The target is the DNA-binding domain-containing protein of the methylated-DNA-[protein]-cysteine S-methyltransferase family from Gammaproteobacteria. Its site consists mainly of a helix near the N-terminus and an adjacent loop. The binder is a 70-residue minibinder that presents two helices and their connecting loop.

Target sequence: MDIEKETLIYTVIAGIPAGKVASYGQVATLAGFPQNSRLVGRLLKIMPSDSVIPWHRVVNSQGKIAFPVGSNKYQEQRQKLLFEGVLFKNDKVNMRECRWQ

Starting design: SAEEKLKKKIEATKRFFEELLSREGLSPKTKKKTKKALKQVLRDARKLRRKIRREERRKKRGGGKDEKNQ

Co-folded model of the target and the binder:
Amino acid sequence: MDIEKETLIYTVIAGIPAGKVASYGQVATLAGFPQNSRLVGRLLKIMPSDSVIPWHRVVNSQGKIAFPVGSNKYQEQRQKLLFEGVLFKNDKVNMRECRWQ
Amino acid sequence: SAEEKLKKKIEATKRFFEELLSREGLSPKTKKKTKKALKQVLRDARKLRRKIRREERRKKRGGGKDEKNQ
């Protein structure tokens, strides 16, 4: 049960196209588990750091990066998104243009 | 180099997906979705590799001009 849920969540994250983002809740919903947005965050934390799975394409529902502004992780995620053509206004992704689906 | 780091990350990602696909109890539907996601990740990685090489060429010629989106 948990194996299927975890696999589906990772599979949804892996499917987010370059130049697009998804919220934690959107990932959970697309995986079939709309009540499990916190699990998405946990699985991102334990995912291998040495992968190309696009952890950086997951943001909150307001389009904000979950890491504190000024942290190394914030800057890494921001730079990866900018490199892919994701649009920002201040610290928020332009969700109208860049939200997946 | 950035290209070599990306090649290592691609290999690690393939192993991660192989582990996911080897799990007992996965439905055929889930396996199909997971295989499709792997194909997308690999396609995106090839595009990223091309962008990295373009970025490296720009840096060698004096760096990029545009720093943020409009």
């Amino acid at each position: 049960m948990d194996i299927e849920k975890e696999t589906l969540i990772y599979t949804v994250i892996a499917g987010i196209p370059a130049g697009k983002v998804a919220s934690y809740g959107q990932v959970a919903t697309l995986a079939g588990f709309p009540q499990n947005s916190r699990l998405v965050g946990r699985l991102l934390k334990i995912m291998p750091s040495d992968s190309v799975i696009p952890w950086h394409r997951v943001v909150n529902s307001q389009g904000k990066i979950a890491f504190p502004v000024g942290s190394n992780k914030y800057q890494e995620q921001r730079q990866k998104l900018l490199f892919e053509g994701v649009l920002f206004k201040n610290d928020k992704v332009n969700m109208r243009e860049c939200r997946w689906q | 180099s950035a290209e070599e780091k990306l090649k290592k990350k691609i290999e690690a990602t393939k192993r991660f997906f192989e582990e996911l696909l080897s799990r007992e109890g996965l439905s055929p539907k889930t396996k199909k979705k997971t295989k499709k996601a792997l194909k997308q990740v690999l396609r995106d990685a090839r595009k990223l590799r091309r962008k990295i090489r373009r970025e490296e060429r720009r840096k060698k010629r004096g760096g990029g001009k545009d720093e943020k989106n409009q």

All structures and outcomes here are computed, not measured. Each trial is compared with the reference, the best design up to that point.

## Trial 1: K9L

The K9L variant is predicted to bind less strongly than the reference. In helix 1, binder K9 lies against target D50, S51 and V52, near the like-charged K80. The variant has no reliable pose, but leucine may be a poor match for this partly polar loop.

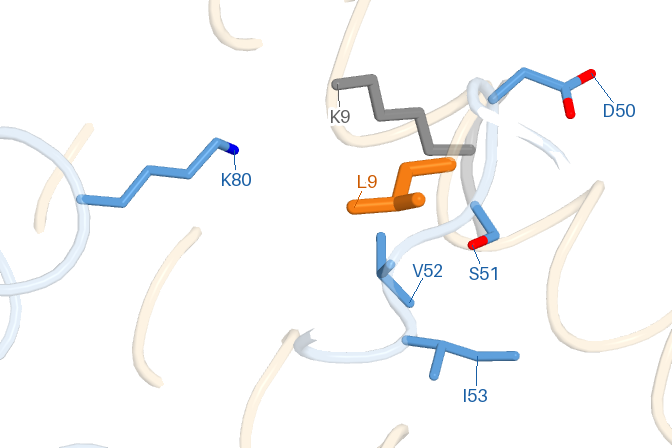
K9L overlaid on the reference pose near target D50, S51, V52 and K80, with the old side chain gray, the new one orange and target residues blue. In every panel, a dashed line is a polar contact in that particular model; some don't hold up in repeat predictions, and the text doesn't count them.

## Trial 2: F17Y

With F17Y in place, the target is predicted to be engaged less well. Binder F17, in helix 1, rests on target A14 and I53. An added hydroxyl could be costly against these nonpolar side chains, though the variant's placement is too uncertain to tell.

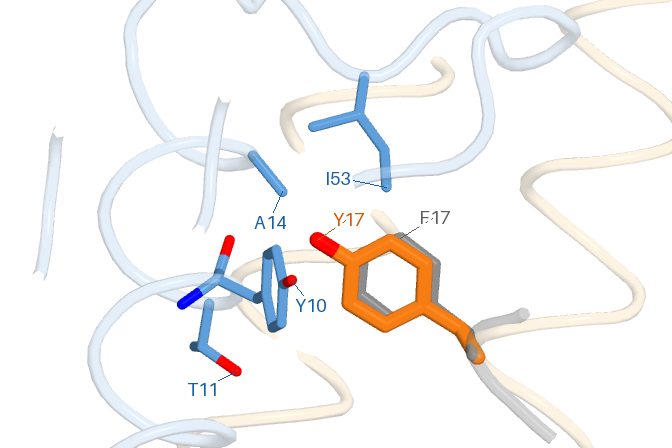
F17Y overlaid on the reference pose, with target Y10, T11, A14 and I53.

## Trial 3: K33G

When K33G is modeled, the complex is destabilized. Binder K33 only grazes target L8 and T11, yet the variant cannot be placed with confidence. Glycine removes the side chain and may also loosen helix 2.

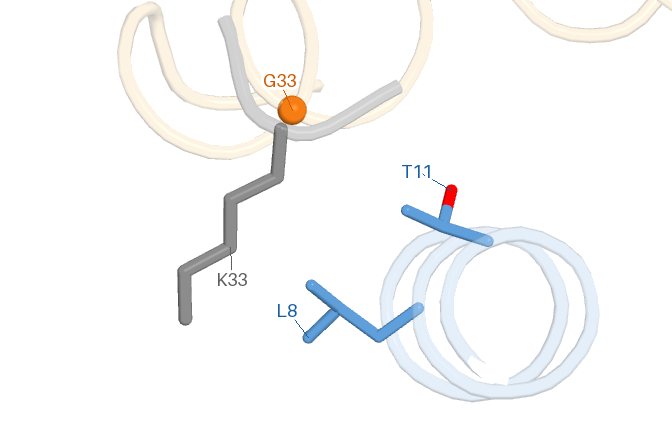
K33G beside target L8 and T11.

## Trial 4: K9N and F17Y

Together, K9N and F17Y make the binder less sticky in the prediction. No dependable pose shows what replaces the contacts of binder K9 with the target loop, or of binder F17 with target A14 and I53. F17Y already loses alone, so asparagine's effect is unknown.

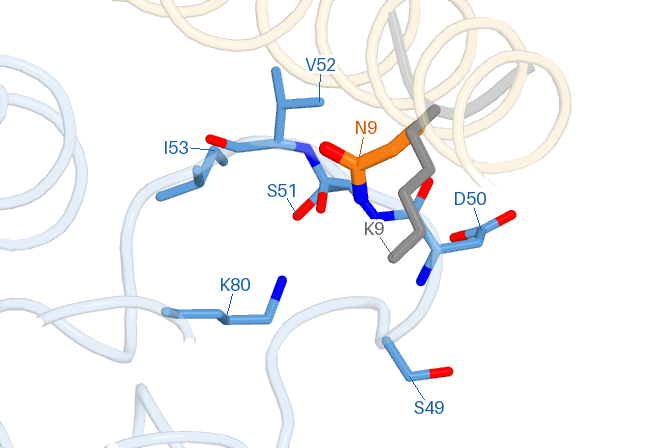
K9N overlaid on the reference pose, with target D50, S51, V52 and K80.

## Trial 5: K7D

K7D gives what is predicted to be a better binder, and becomes the reference. Neither lysine nor aspartate at this helix 1 position touches the target consistently, so contacts do not explain the gain. Reducing the binder's large positive charge might help indirectly.

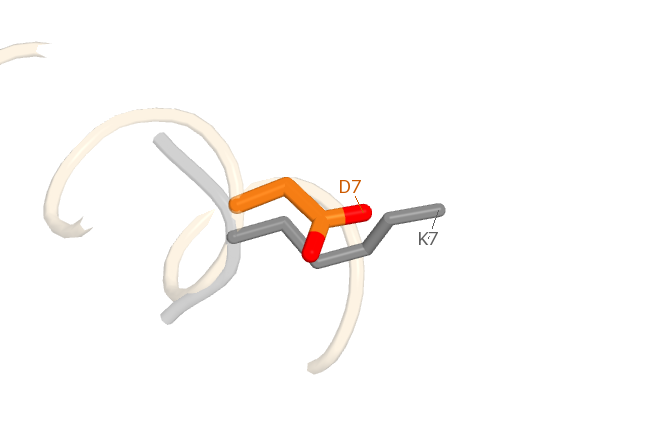
K7D, with no target residue close enough to draw.

## Trial 6: E24F and T30F

The variant with E24F and T30F seems, in the model, to bind far less strongly. Binder E24, in the loop, only brushes target I3, whereas binder T30, in helix 2, hydrogen-bonds to target E4 and lies against E4, T7 and L8. Phenylalanine cannot make that bond and may crowd the helix, but the pose is unresolved and the two effects cannot be separated.

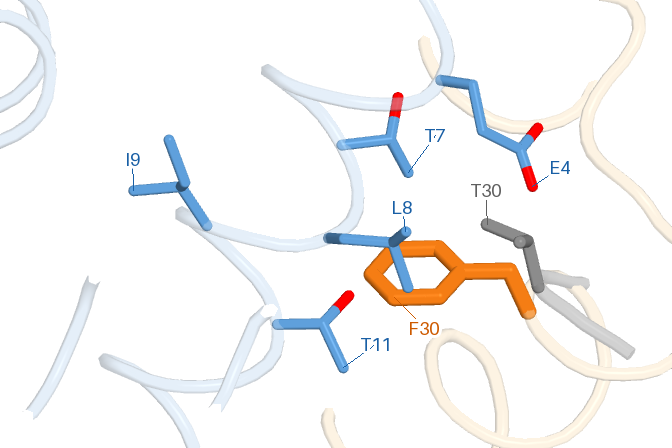
T30F overlaid on the reference pose, with target E4, T7, L8 and T11.

## Trial 7: R23K and L48K

With R23K and L48K in place, predicted engagement improves. In the loop, binder K23 keeps the arginine's contact with target I3 but not its salt bridge to E6. In helix 2, binder K48 gives up the leucine's contact with target F83, and binder K51 also draws away from it.

Elsewhere, binder T34 and A45 gain packing on target T7 and V52 respectively, while binder A12 and L26 lose it on target D50 and E4. The binder may be seating itself differently, though neither mutation can be credited alone. Both are carried forward.

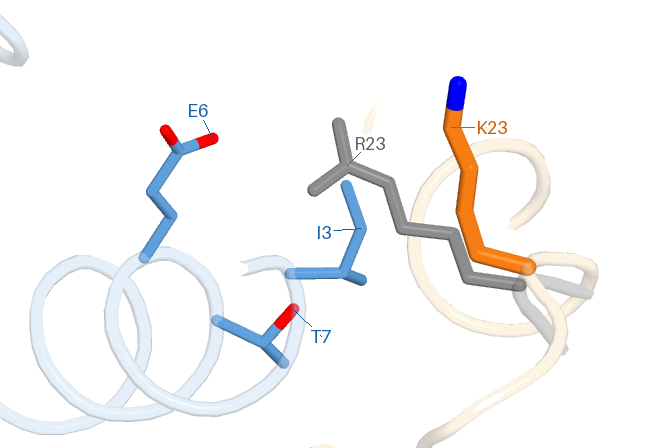
R23K with target I3, E6 and T7.

## Trial 8: K33L

Modeling K33L gives a less stable complex. Like the lysine, binder L33 only skims target L8 and T11. The added hydrophobicity brings no new packing, and the contacts leave the loss unexplained.

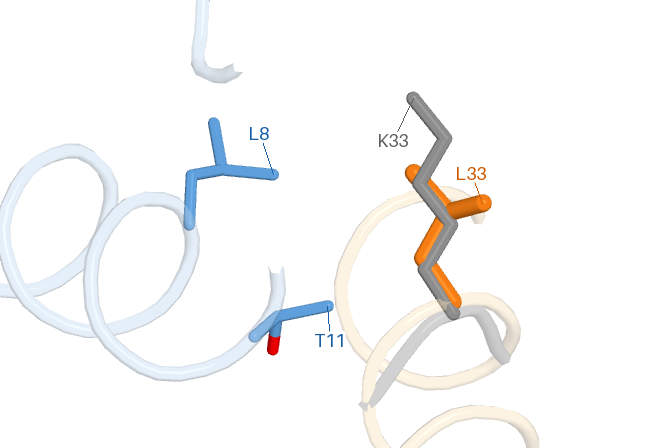
K33L beside target L8 and T11.

## Trial 9: T13S

T13S renders the binder far less sticky, by prediction. In helix 1, binder T13 hydrogen-bonds to the backbone of target V52 and packs against V52 and I53. Serine keeps the bond but loses the packing, which suggests that threonine's methyl group matters. Binder K9 also loses target S51, and binder A45 loses target V52.

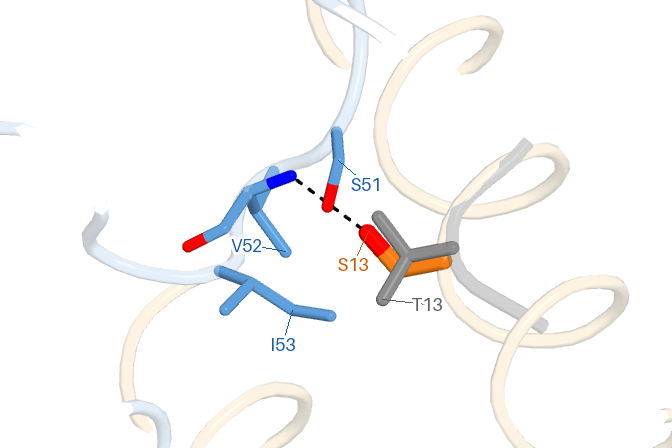
T13S with target S51, V52 and I53.

## Trial 10: G25N

G25N is computed to give a worse binder. This loop position is in only marginal contact with target E4, before and after. The contacts offer no explanation, but the turn may favor backbone angles that come more easily to glycine.

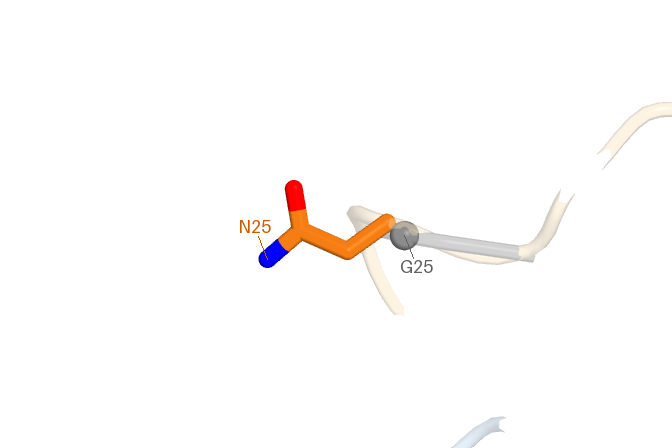
G25N, with no target residue near enough to show.

## Trial 11: F17Y and K51H

The variant with F17Y and K51H appears to bind far less strongly in the prediction. Binder Y17 still rests on target I53, while binder H51 loses the lysine's faint contact with target F83. Binder T34 loses its hydrogen bond to target T11, and binder K9 its contact with target S51. The result is consistent with tyrosine's earlier loss, but K51H may contribute.

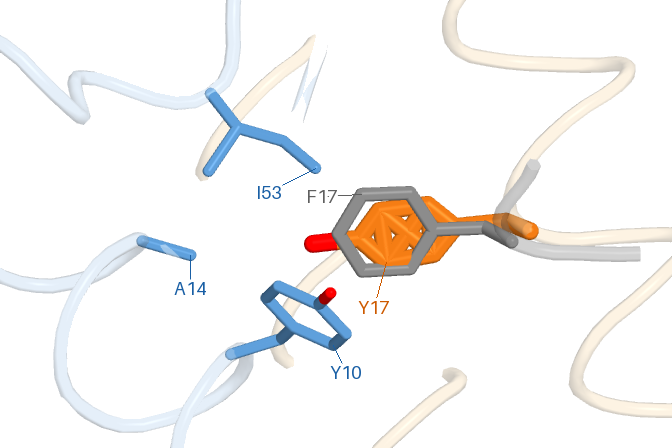
F17Y with target Y10, A14 and I53.

## Trial 12: D44N

With D44N in place, modeled engagement is far worse. Neither residue at this helix 2 position makes a lasting target contact, and the only loss is binder K9's contact with target S51. That hardly explains the size of the drop. The aspartate may help by offsetting the many positive charges along its own helix.

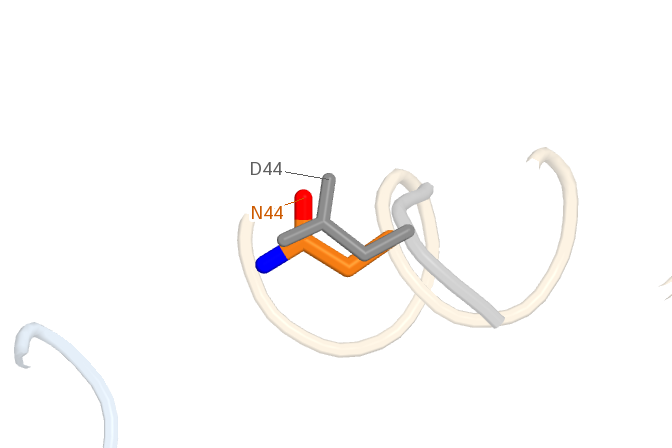
D44N, with no target residue within drawing range.

## Trial 13: L6Y and L20F

When L6Y and L20F are modeled together, the complex is destabilized. Both enlarge helix 1 side chains: binder Y6 packs against target V52, which leucine only grazed, and binder F20 extends from target Y10 to E6 and T7. However, binder K9 loses target S51 and binder V41 loses target V52. The extra bulk may disturb the fit, though either ring could be responsible.

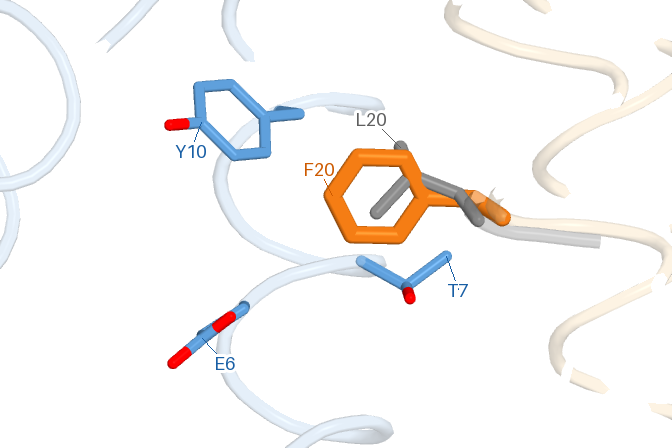
L20F with target E6, T7 and Y10.

## Trial 14: A37V

A37V makes the binder stickier in the model, and is carried into the new reference. In helix 2, binder A37 touches target T11, and valine reaches A14 as well. Its two methyl groups probably fill spare room beside these small residues, outweighing the lost contact between binder V41 and target V52.

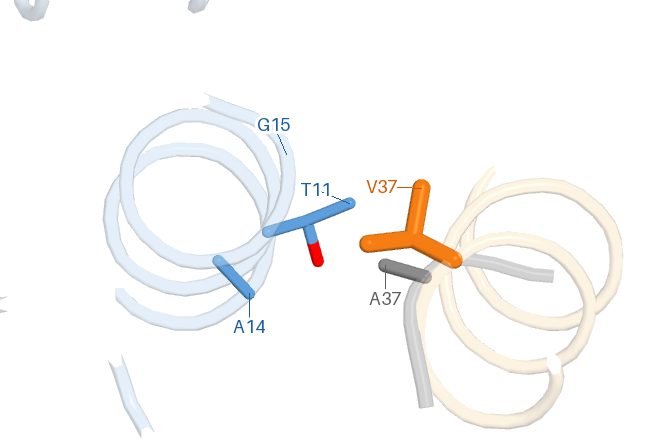
A37V with target T11, A14 and G15.

## Trial 15: K33I

K33I is expected to be a far worse binder. Binder K33 now packs against target T11, whereas isoleucine only brushes L8 and T11. Binder F16 and F17 gain contacts with target V52 and A14 respectively, but binder K9 moves away from target D50, S51 and K80. Since glycine and leucine also lose here, lysine's combination of reach and charge may suit this edge of the interface.

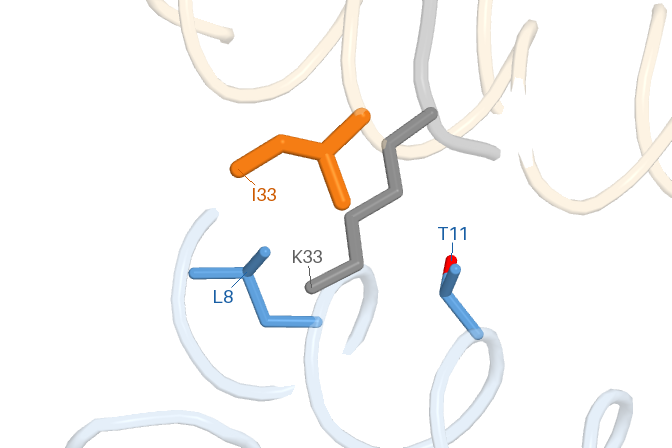
K33I beside target L8 and T11.

## Trial 16: T13Q

The T13Q variant seems from the model to bind far less strongly. Binder Q13 still touches target V52 but loses both the backbone hydrogen bond and the packing on I53. The contacts of binder K9, F16 and F17 shift as they do with K33I. Together with T13S, this suggests a spot that needs a short hydrogen-bonding group and a methyl at once.

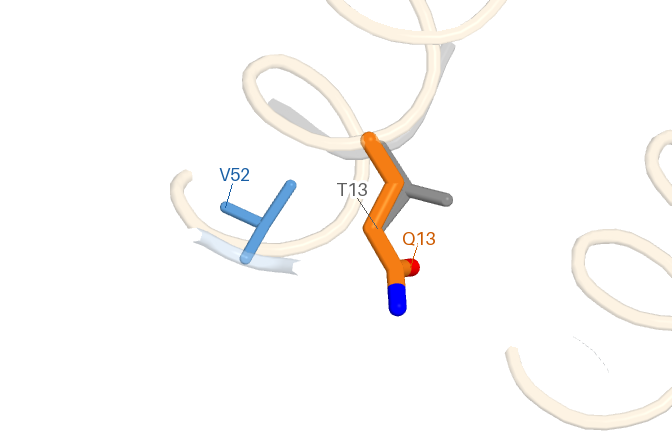
T13Q with target V52, the old binder overlaid on the new pose.

## Trial 17: F16M

With F16M in place, the target is predicted to be engaged far less well. In helix 1, binder F16 sits among target Y10, M47, P48 and I53. Methionine keeps the other contacts but loses P48. A flat, rigid ring probably fills this hydrophobic patch better than a flexible chain.

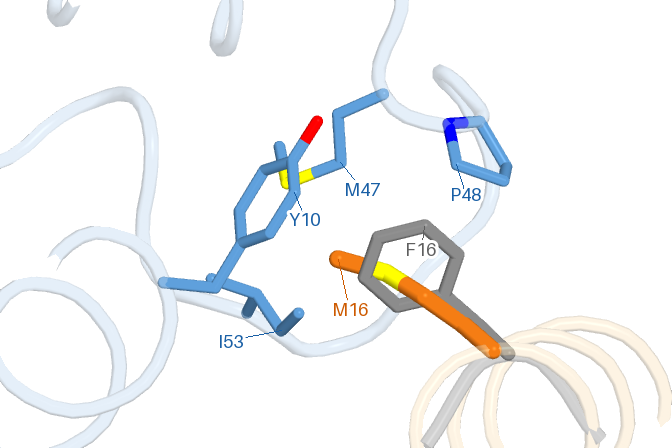
F16M with target Y10, M47, P48 and I53.

## Trial 18: T30I

Modeling T30I gives a much less stable complex. Binder I30 still lies against target E4 and L8, but loses T7 and the hydrogen bond to E4. Binder S27 also loses a hydrogen bond to target E4, while binder L26 gains packing on it. Threonine's hydroxyl likely helps hold this polar cluster together.

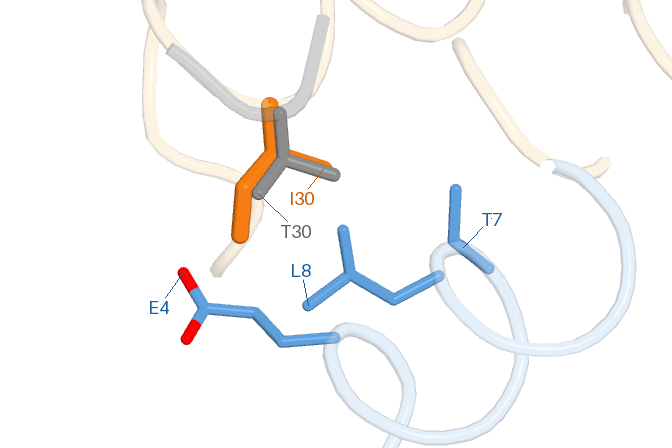
T30I with target E4, T7 and L8.

## The final design

The best design is the reference from trial 14, carrying K7D, R23K, A37V and L48K. It is predicted to bind far better than the start, with a confidently modeled interface.

Final sequence: SAEEKLDKKIEATKRFFEELLSKEGLSPKTKKKTKKVLKQVLRDARKKRRKIRREERRKKRGGGKDEKNQ

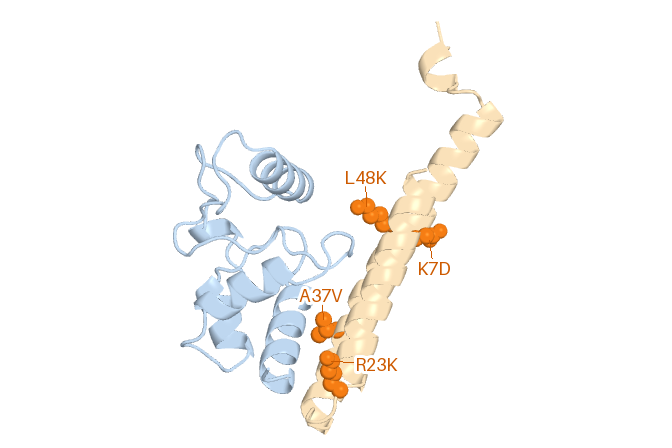
The final complex, with the target pale blue, the binder pale orange and the side chains that differ from the start as orange spheres.

## What this target wants

The predictions favor a hydrophobic center flanked by short polar side chains. Binder F16 covers target Y10, M47, P48 and I53, supported by binder F17 on I53 and binder L20 on Y10. Valine at binder position 37 suits target T11 and A14 better than alanine does.

Threonine is favored at binder position 13, where it both bonds to the backbone of target V52 and packs, and at position 30, where it joins binder S27 in bonding to target E4. Binder T34 also bonds to target T11, though it is never mutated. Lysine is preferred at binder positions 9 and 33. Binder G25, D7 and D44 are favored despite little or no target contact, while the salt bridge to target E6 and the packing on target F83 appear dispensable.

The predictions argue against replacing the threonines at binder positions 13 and 30, putting methionine at 16 or tyrosine at 17, swapping the lysines at 9 and 33 for hydrophobic residues, and enlarging positions 6 and 20 together.